# A Minibinder Against a Cohaesibacter Nuclease Homologue

We begin with a 64-residue minibinder, three helices and a strand, sitting with that strand paired along a strand of its target, a nuclease homologue from Cohaesibacter. Every structure and binding effect we discuss is a computational prediction, and none is a laboratory measurement.

Here is the target: MLRTSIVLLSFSVATSSVAMPVCGSGKRVTCVVDGDTFWLGGVKYRLKDVDTPEVRGKCRNERRLAKKATEALRGFLGRGEMQLTTYGRGYYGRVLVKVSIGGVDAGEWLIENGLARRWPDGEKWWCQ

And here is the starting binder: LSEQELKRLARIFRLLATGRLPSVTMTITAEMAAQLAAFREQRKQNGGSEAQAEAEEEEAAQQQ

Folding the sequences together gives this model.
């Protein structure tokens, strides 16, 4: 009969709706800070080799792009299985990381979508 | 994730946060990260010494 319907449950599984929130006030465990920085499992990560606009940027365009980059990273990290490769801690103690899902690197994807620049060599263009 | 898998994941993340693991490659989903968060909160309710160590590591990381 439709006992197989259970198959569905897997679904469902709210898995697809378990998105990383944007960080708020309070203790940060798993949340997105901005387009190149996020917390996962109590560890603060920074995407290697890219730079995104700052949420508290000096011009409106930078702040606008930062919101887009933040939401883009949040959506990307929730899409499936992340392959995380860490590269040690950076100067401020964030863990440097490359993240890919389905063979797509998060940093490269952000650059291709106009939401990040290559760091450190790319020009910081958002307030020009 | 099983309890043992969650314990291993929690340890890896603590070691990353403290700088004791220079490099690792792992596969994780946002759901697994959410399960880890729930697991750590449950352990805090149980008052284990490991939960206290986690709080110290988290406090240090957030103050950077």

The binder's Val24, Met26 and Ile28 make backbone hydrogen bonds with the target's Thr86, Leu84 and Met82. From the first helix, binder Phe13 rests on target Gly41, Val43 and Tyr45, while the second helix lies over target Val29, Leu40 and Gly41. Each round makes one replacement in the binder and compares it with the parent, the best design so far.

## The strand's end and the surrounding helices

Our first round is p.Gln62Met, and predicted affinity comes back flat. Neither side chain holds a steady target contact from this spot in the third helix, which may explain the indifference. Binder Phe13 slips off target Tyr45 at no apparent cost, and we keep the starting design.

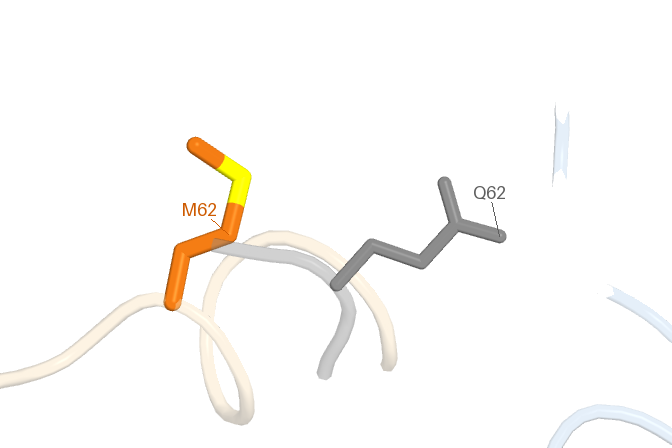
Here is p.Gln62Met, with the old binder laid onto the new pose, the old side chain gray and the new one orange; target residues are blue in close-ups, but none is near enough here. Dashes in these pictures mark polar contacts in a single prediction; the description keeps to bonds found in a majority of the models.

In silico, p.Ile28Trp should lower affinity for the target. At the end of the binder's strand, isoleucine nestles against target Leu40, Met82 and Leu84. With tryptophan, the binder cannot be placed reliably, so we can only infer that the double ring is too bulky for this hydrophobic patch. Isoleucine stays.

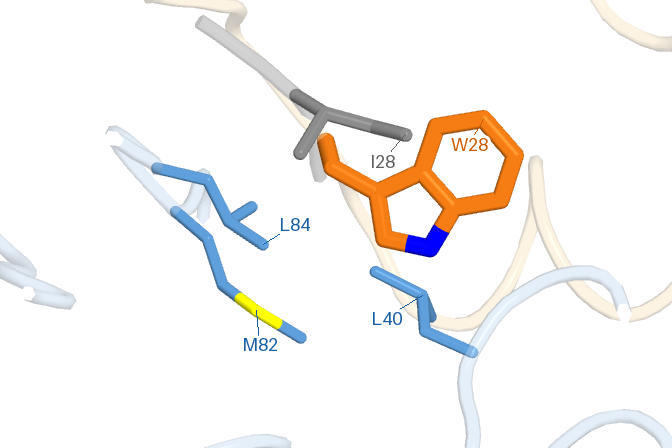
We see p.Ile28Trp among target Leu40, Met82 and Leu84.

After p.Glu31Asp, predicted affinity is about the same. Glutamate, in the second helix, only grazes target Val18, and the shorter aspartate makes no lasting contact. The charge is preserved and there seems little to lose, so the parent stands.

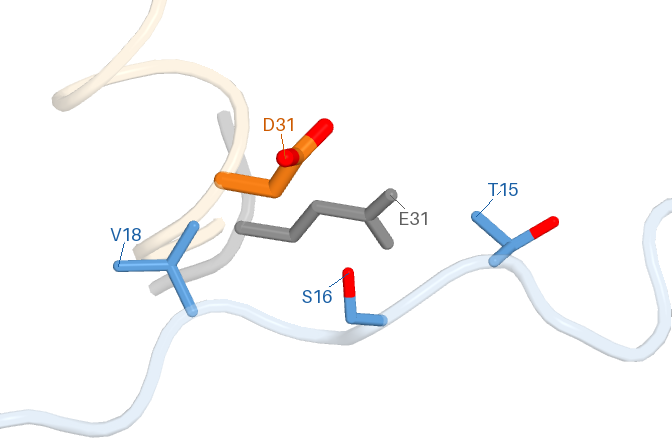
This is p.Glu31Asp, with target Thr15, Ser16 and Val18.

Modelled affinity after p.Gln62Ala stands level with the parent's. Alanine, like glutamine, has no stable hold on the target, and binder Phe13 again leaves target Tyr45. In this parent, side-chain size at position 62 appears unimportant. We keep glutamine.

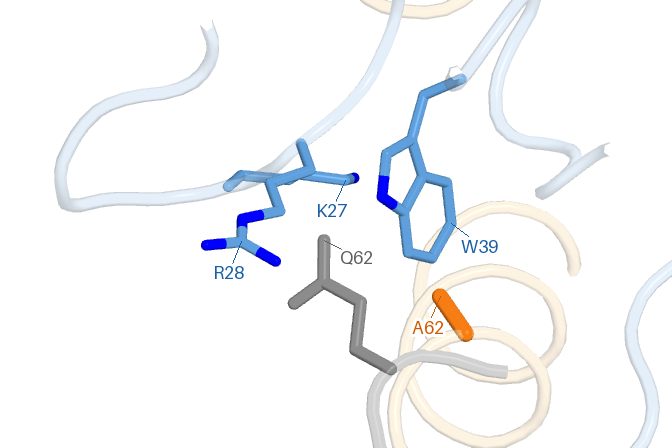
The replacement p.Gln62Ala appears with target Lys27, Arg28 and Trp39.

Next comes p.Ile28Arg, and the affinity prediction points down. Where isoleucine lies against target Leu40, Met82 and Leu84, arginine leaves us without a trustworthy bound structure. It is long and charged, and burying a charge among nonpolar side chains is probably costly. We set it aside.

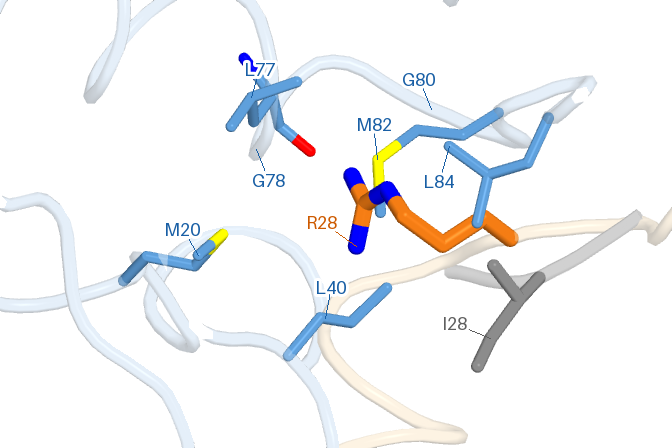
The p.Ile28Arg variant is laid onto the earlier design's pose, among target residues including Met20, Leu40, Met82 and Leu84.

By computation, p.Ile28Val should leave affinity essentially unaltered. Valine gives up packing against target Met82 but keeps the backbone hydrogen bond to it, and still touches target Leu40 and Leu84. A compact, branched hydrophobic side chain seems to be enough. With nothing gained, Ile28 remains.

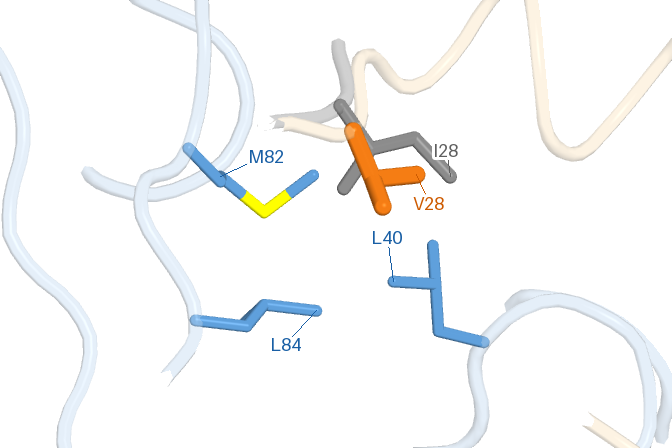
Target Leu40, Met82 and Leu84 surround p.Ile28Val.

## The second helix and the loop before the strand

After p.Ala30Leu, predicted affinity is much higher. Alanine, at the start of the second helix, only brushes target Val18, Met20 and Met82, whereas leucine reaches out and packs against them. The likely reason for the gain is that a larger hydrophobic side chain shields this nonpolar surface from water. Although binder Phe13 loses target Tyr45, this variant becomes the parent.

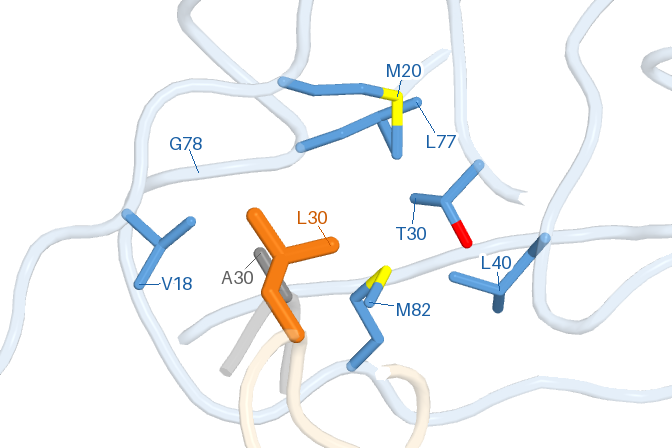
Here p.Ala30Leu is drawn with target residues including Val18, Met20 and Met82.

Computed affinity after p.Pro22Lys stands above the parent's. Proline, in the loop before the strand, makes a backbone hydrogen bond with target Gly88. Lysine keeps it, packs against that glycine, and adds a hydrogen bond from its backbone to target Thr86. Farther away, binder Glu58 gains packing and a salt bridge with target Lys27, and binder Gln62 settles against target Arg28. Either region might supply the benefit. We carry Lys22 forward with Leu30.

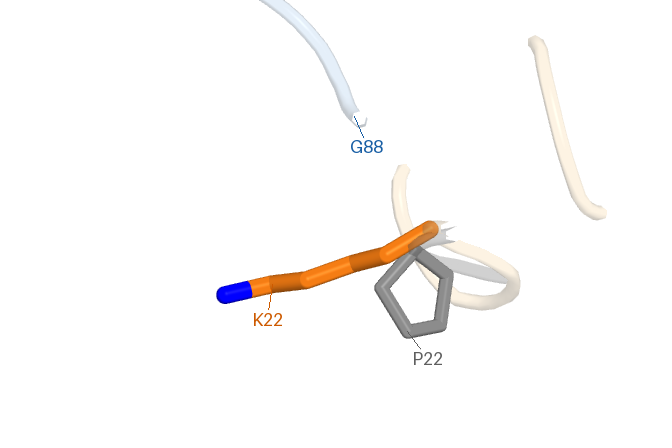
We see p.Pro22Lys beside target Gly88.

For p.Ala37Glu, the affinity prediction reads flat. Glutamate reaches from the second helix to lie against target Val29, which alanine hardly meets in this parent. Meanwhile, binder Ala33 leaves target Leu40, and target Lys27 loses its salt bridge with binder Glu41 and its packing with binder Glu58. Gains and losses may cancel, and we keep alanine.

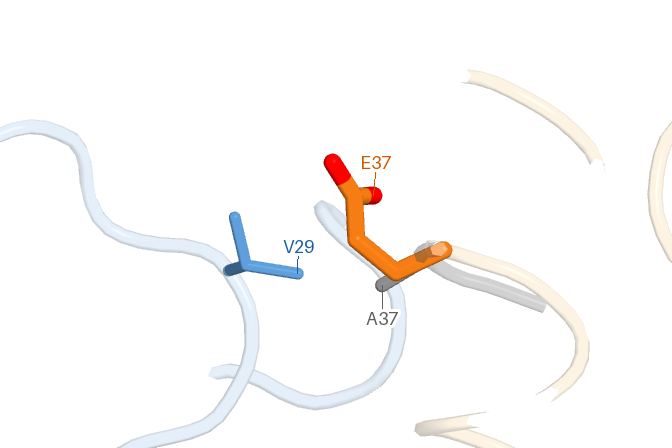
This is p.Ala37Glu next to target Val29.

In silico, p.Ser23Gly should weaken binding. Serine, in the binder's loop, hydrogen-bonds to the backbone of target Thr86. Glycine bonds there through its own backbone, but binder Lys22 loses its hydrogen bonds to target Thr86 and Gly88, and binder Leu16 comes off target Val95. Glycine's flexibility plausibly loosens the loop, so serine stays.

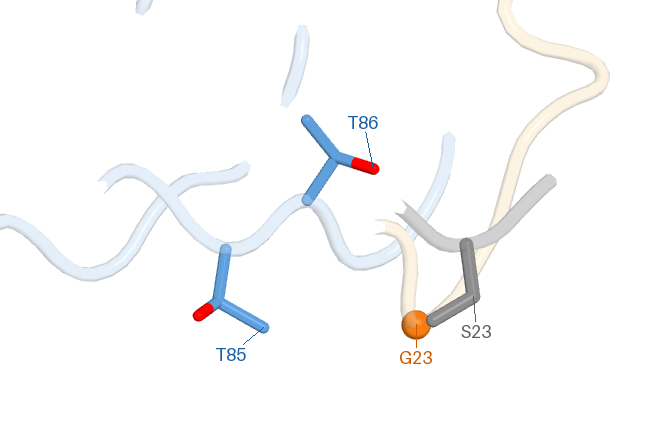
With the old binder laid onto the new pose, p.Ser23Gly appears beside target Thr85 and Thr86.

After p.Lys22Asn, expected affinity is lower. Asparagine retains lysine's backbone hydrogen bonds to target Thr86 and Gly88, along with the packing against Gly88, so the local contacts do not explain the drop. A salt bridge between binder Glu41 and target Lys27 disappears, but p.Ala37Glu loses that too without a net penalty. We keep lysine.

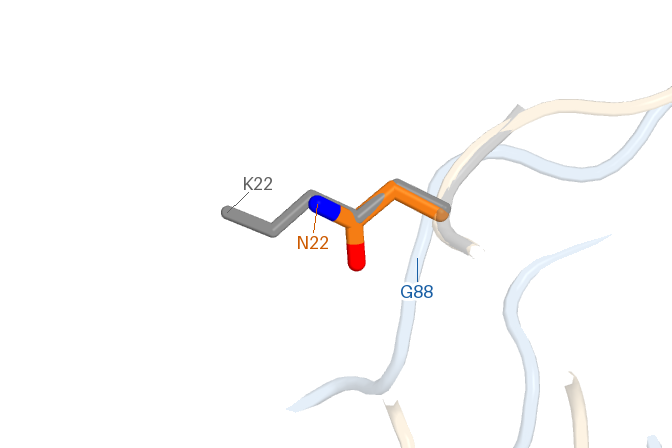
Target Gly88 is shown alongside p.Lys22Asn.

## The first helix, the strand and the outer loop

Predicted affinity after p.Phe13Ser stands about level with the parent's. Phenylalanine leans from the first helix onto target Gly41 and Val43, while little serine scarcely reaches them. Binder Glu58 also stops packing against target Lys27. The ring apparently contributes less than its contacts suggest, though it stays in the parent.

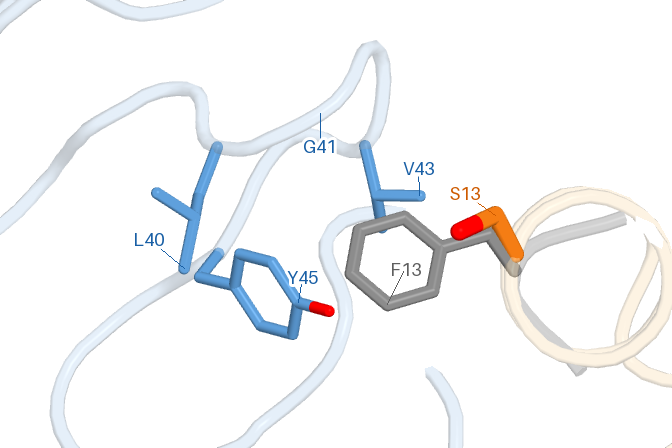
Here is p.Phe13Ser with target Leu40, Gly41, Val43 and Tyr45.

With p.Thr18Asp, the affinity prediction goes down. Threonine, at the end of the first helix, just skims target Arg89, and the aspartate variant makes a backbone hydrogen bond to it. However, binder Gln62 loses its hydrogen bond to the backbone of target Arg28 and its packing against target Arg28 and Trp39. Those distant losses may outweigh the new bond, though the link is uncertain. Threonine stays.

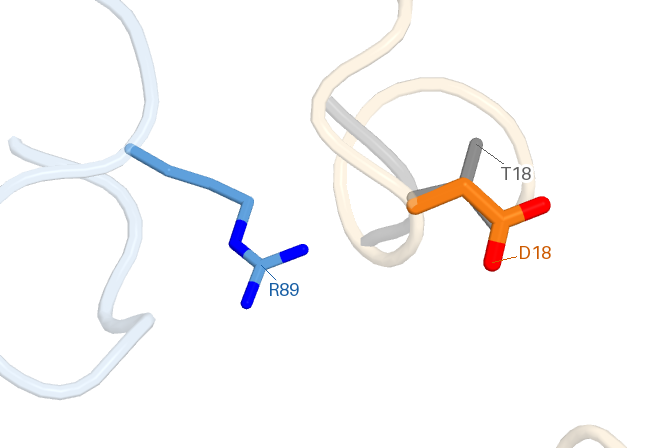
We see p.Thr18Asp near target Arg89.

In the model, p.Val24Thr should make little difference to affinity. Threonine has nearly valine's shape, and it preserves this strand residue's backbone hydrogen bonding and packing with target Thr86. Both side chains branch at the beta carbon, which suits a strand and may explain the tie. Binder Thr27 gains a hydrogen bond to target Gln83 without evident benefit, so we keep valine.

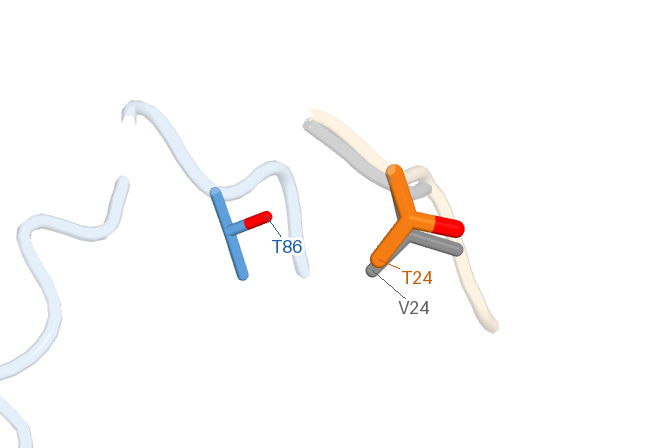
This is p.Val24Thr against target Thr86.

After p.Lys7Arg, computed affinity is much the same. One positive side chain replaces another on the first helix, and neither engages the target steadily. The interface presumably feels no difference, and the parent is unchanged.

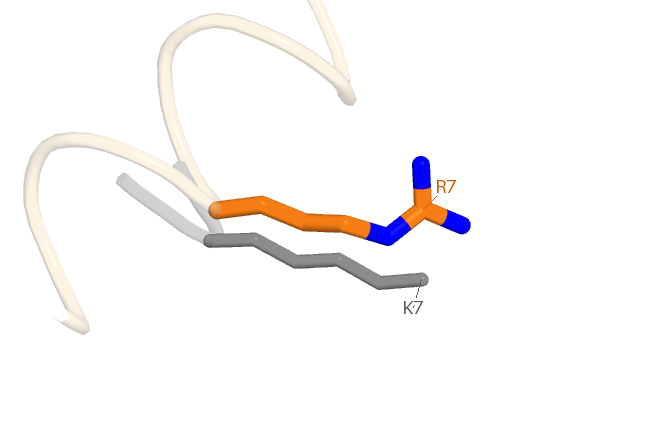
For p.Lys7Arg, the old binder is laid onto the new pose, with no target residue close enough to draw.

Expected affinity after p.Phe13Leu stands level with the parent's. Leucine covers target Gly41 and Val43 as phenylalanine does. Binder Leu16, Ala33 and Glu41 lose their respective contacts with target Val95, Leu40 and Lys27, at no clear cost. Together with the serine result, this suggests a tolerant position. Phe13 remains.

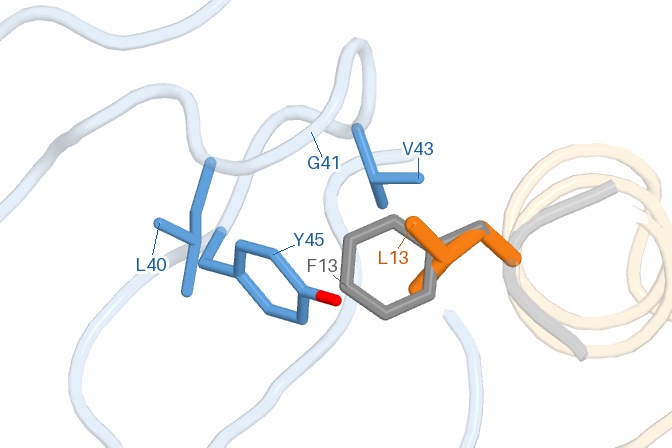
Target Leu40, Gly41, Val43 and Tyr45 frame p.Phe13Leu.

On p.Thr18Asn, predicted affinity registers flat. Asparagine, like threonine, makes only glancing contact with target Arg89. Since asparagine is close to aspartate in size, the earlier penalty may come from the negative charge, even with an arginine nearby. We retain threonine.

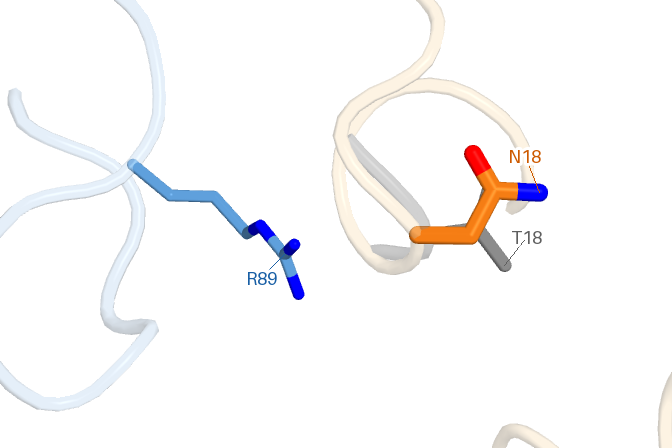
Here p.Thr18Asn appears with target Arg89.

In silico, p.Gly48Val should raise affinity greatly. Neither residue makes steady target contact from this loop between the second and third helices, and target Lys27 actually loses its salt bridges to binder Glu41 and Glu58, along with its packing against the latter. The contacts do not explain the gain. Perhaps valine, being less flexible than glycine, helps hold the binder in a suitable shape. We keep it.

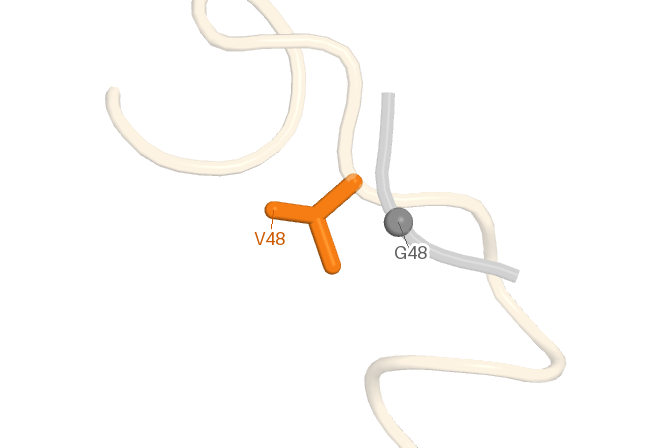
The replacement p.Gly48Val is shown with no target residue near enough to draw.

## What this target wants

The best design overall carries p.Pro22Lys + p.Ala30Leu + p.Gly48Val. Its predicted affinity is far above that of the start, and its interface is modelled with confidence.

Here is its sequence: LSEQELKRLARIFRLLATGRLKSVTMTITLEMAAQLAAFREQRKQNGVSEAQAEAEEEEAAQQQ

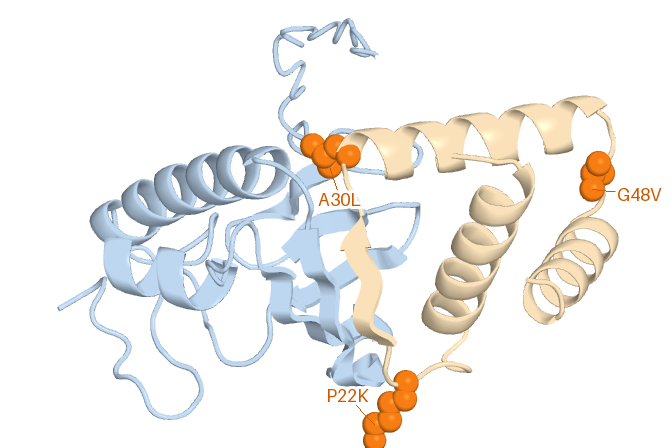
The whole final complex shows the target in pale blue, the binder in pale orange, and the side chains that differ from the start as orange spheres.

The predictions favor a binder whose strand pairs with target Met82, Leu84 and Thr86, with hydrophobic side chains at its far end. Binder position 28 does best with isoleucine or valine against target Leu40 and Leu84, and bulky tryptophan and charged arginine are the ones to avoid. At binder position 30, leucine is strongly preferred to alanine, apparently because it reaches target Val18, Met20 and Met82.

At the strand's other end, near target Thr86 and Gly88, the predictions favor lysine over proline or asparagine at binder position 22, serine over glycine at 23, and either valine or threonine at 24. Binder position 18 accepts neutral threonine or asparagine but fares worse with aspartate. The replacements tried at binder positions 7, 13, 31, 37 and 62 matter little, and salt bridges to target Lys27 look dispensable.

Finally, the predictions strongly favor valine over glycine at binder position 48, away from the interface. Glycine is the weaker choice in both loops where it is compared, which suggests that this target prefers a binder with well-fitted hydrophobic contacts and loops that hold their shape.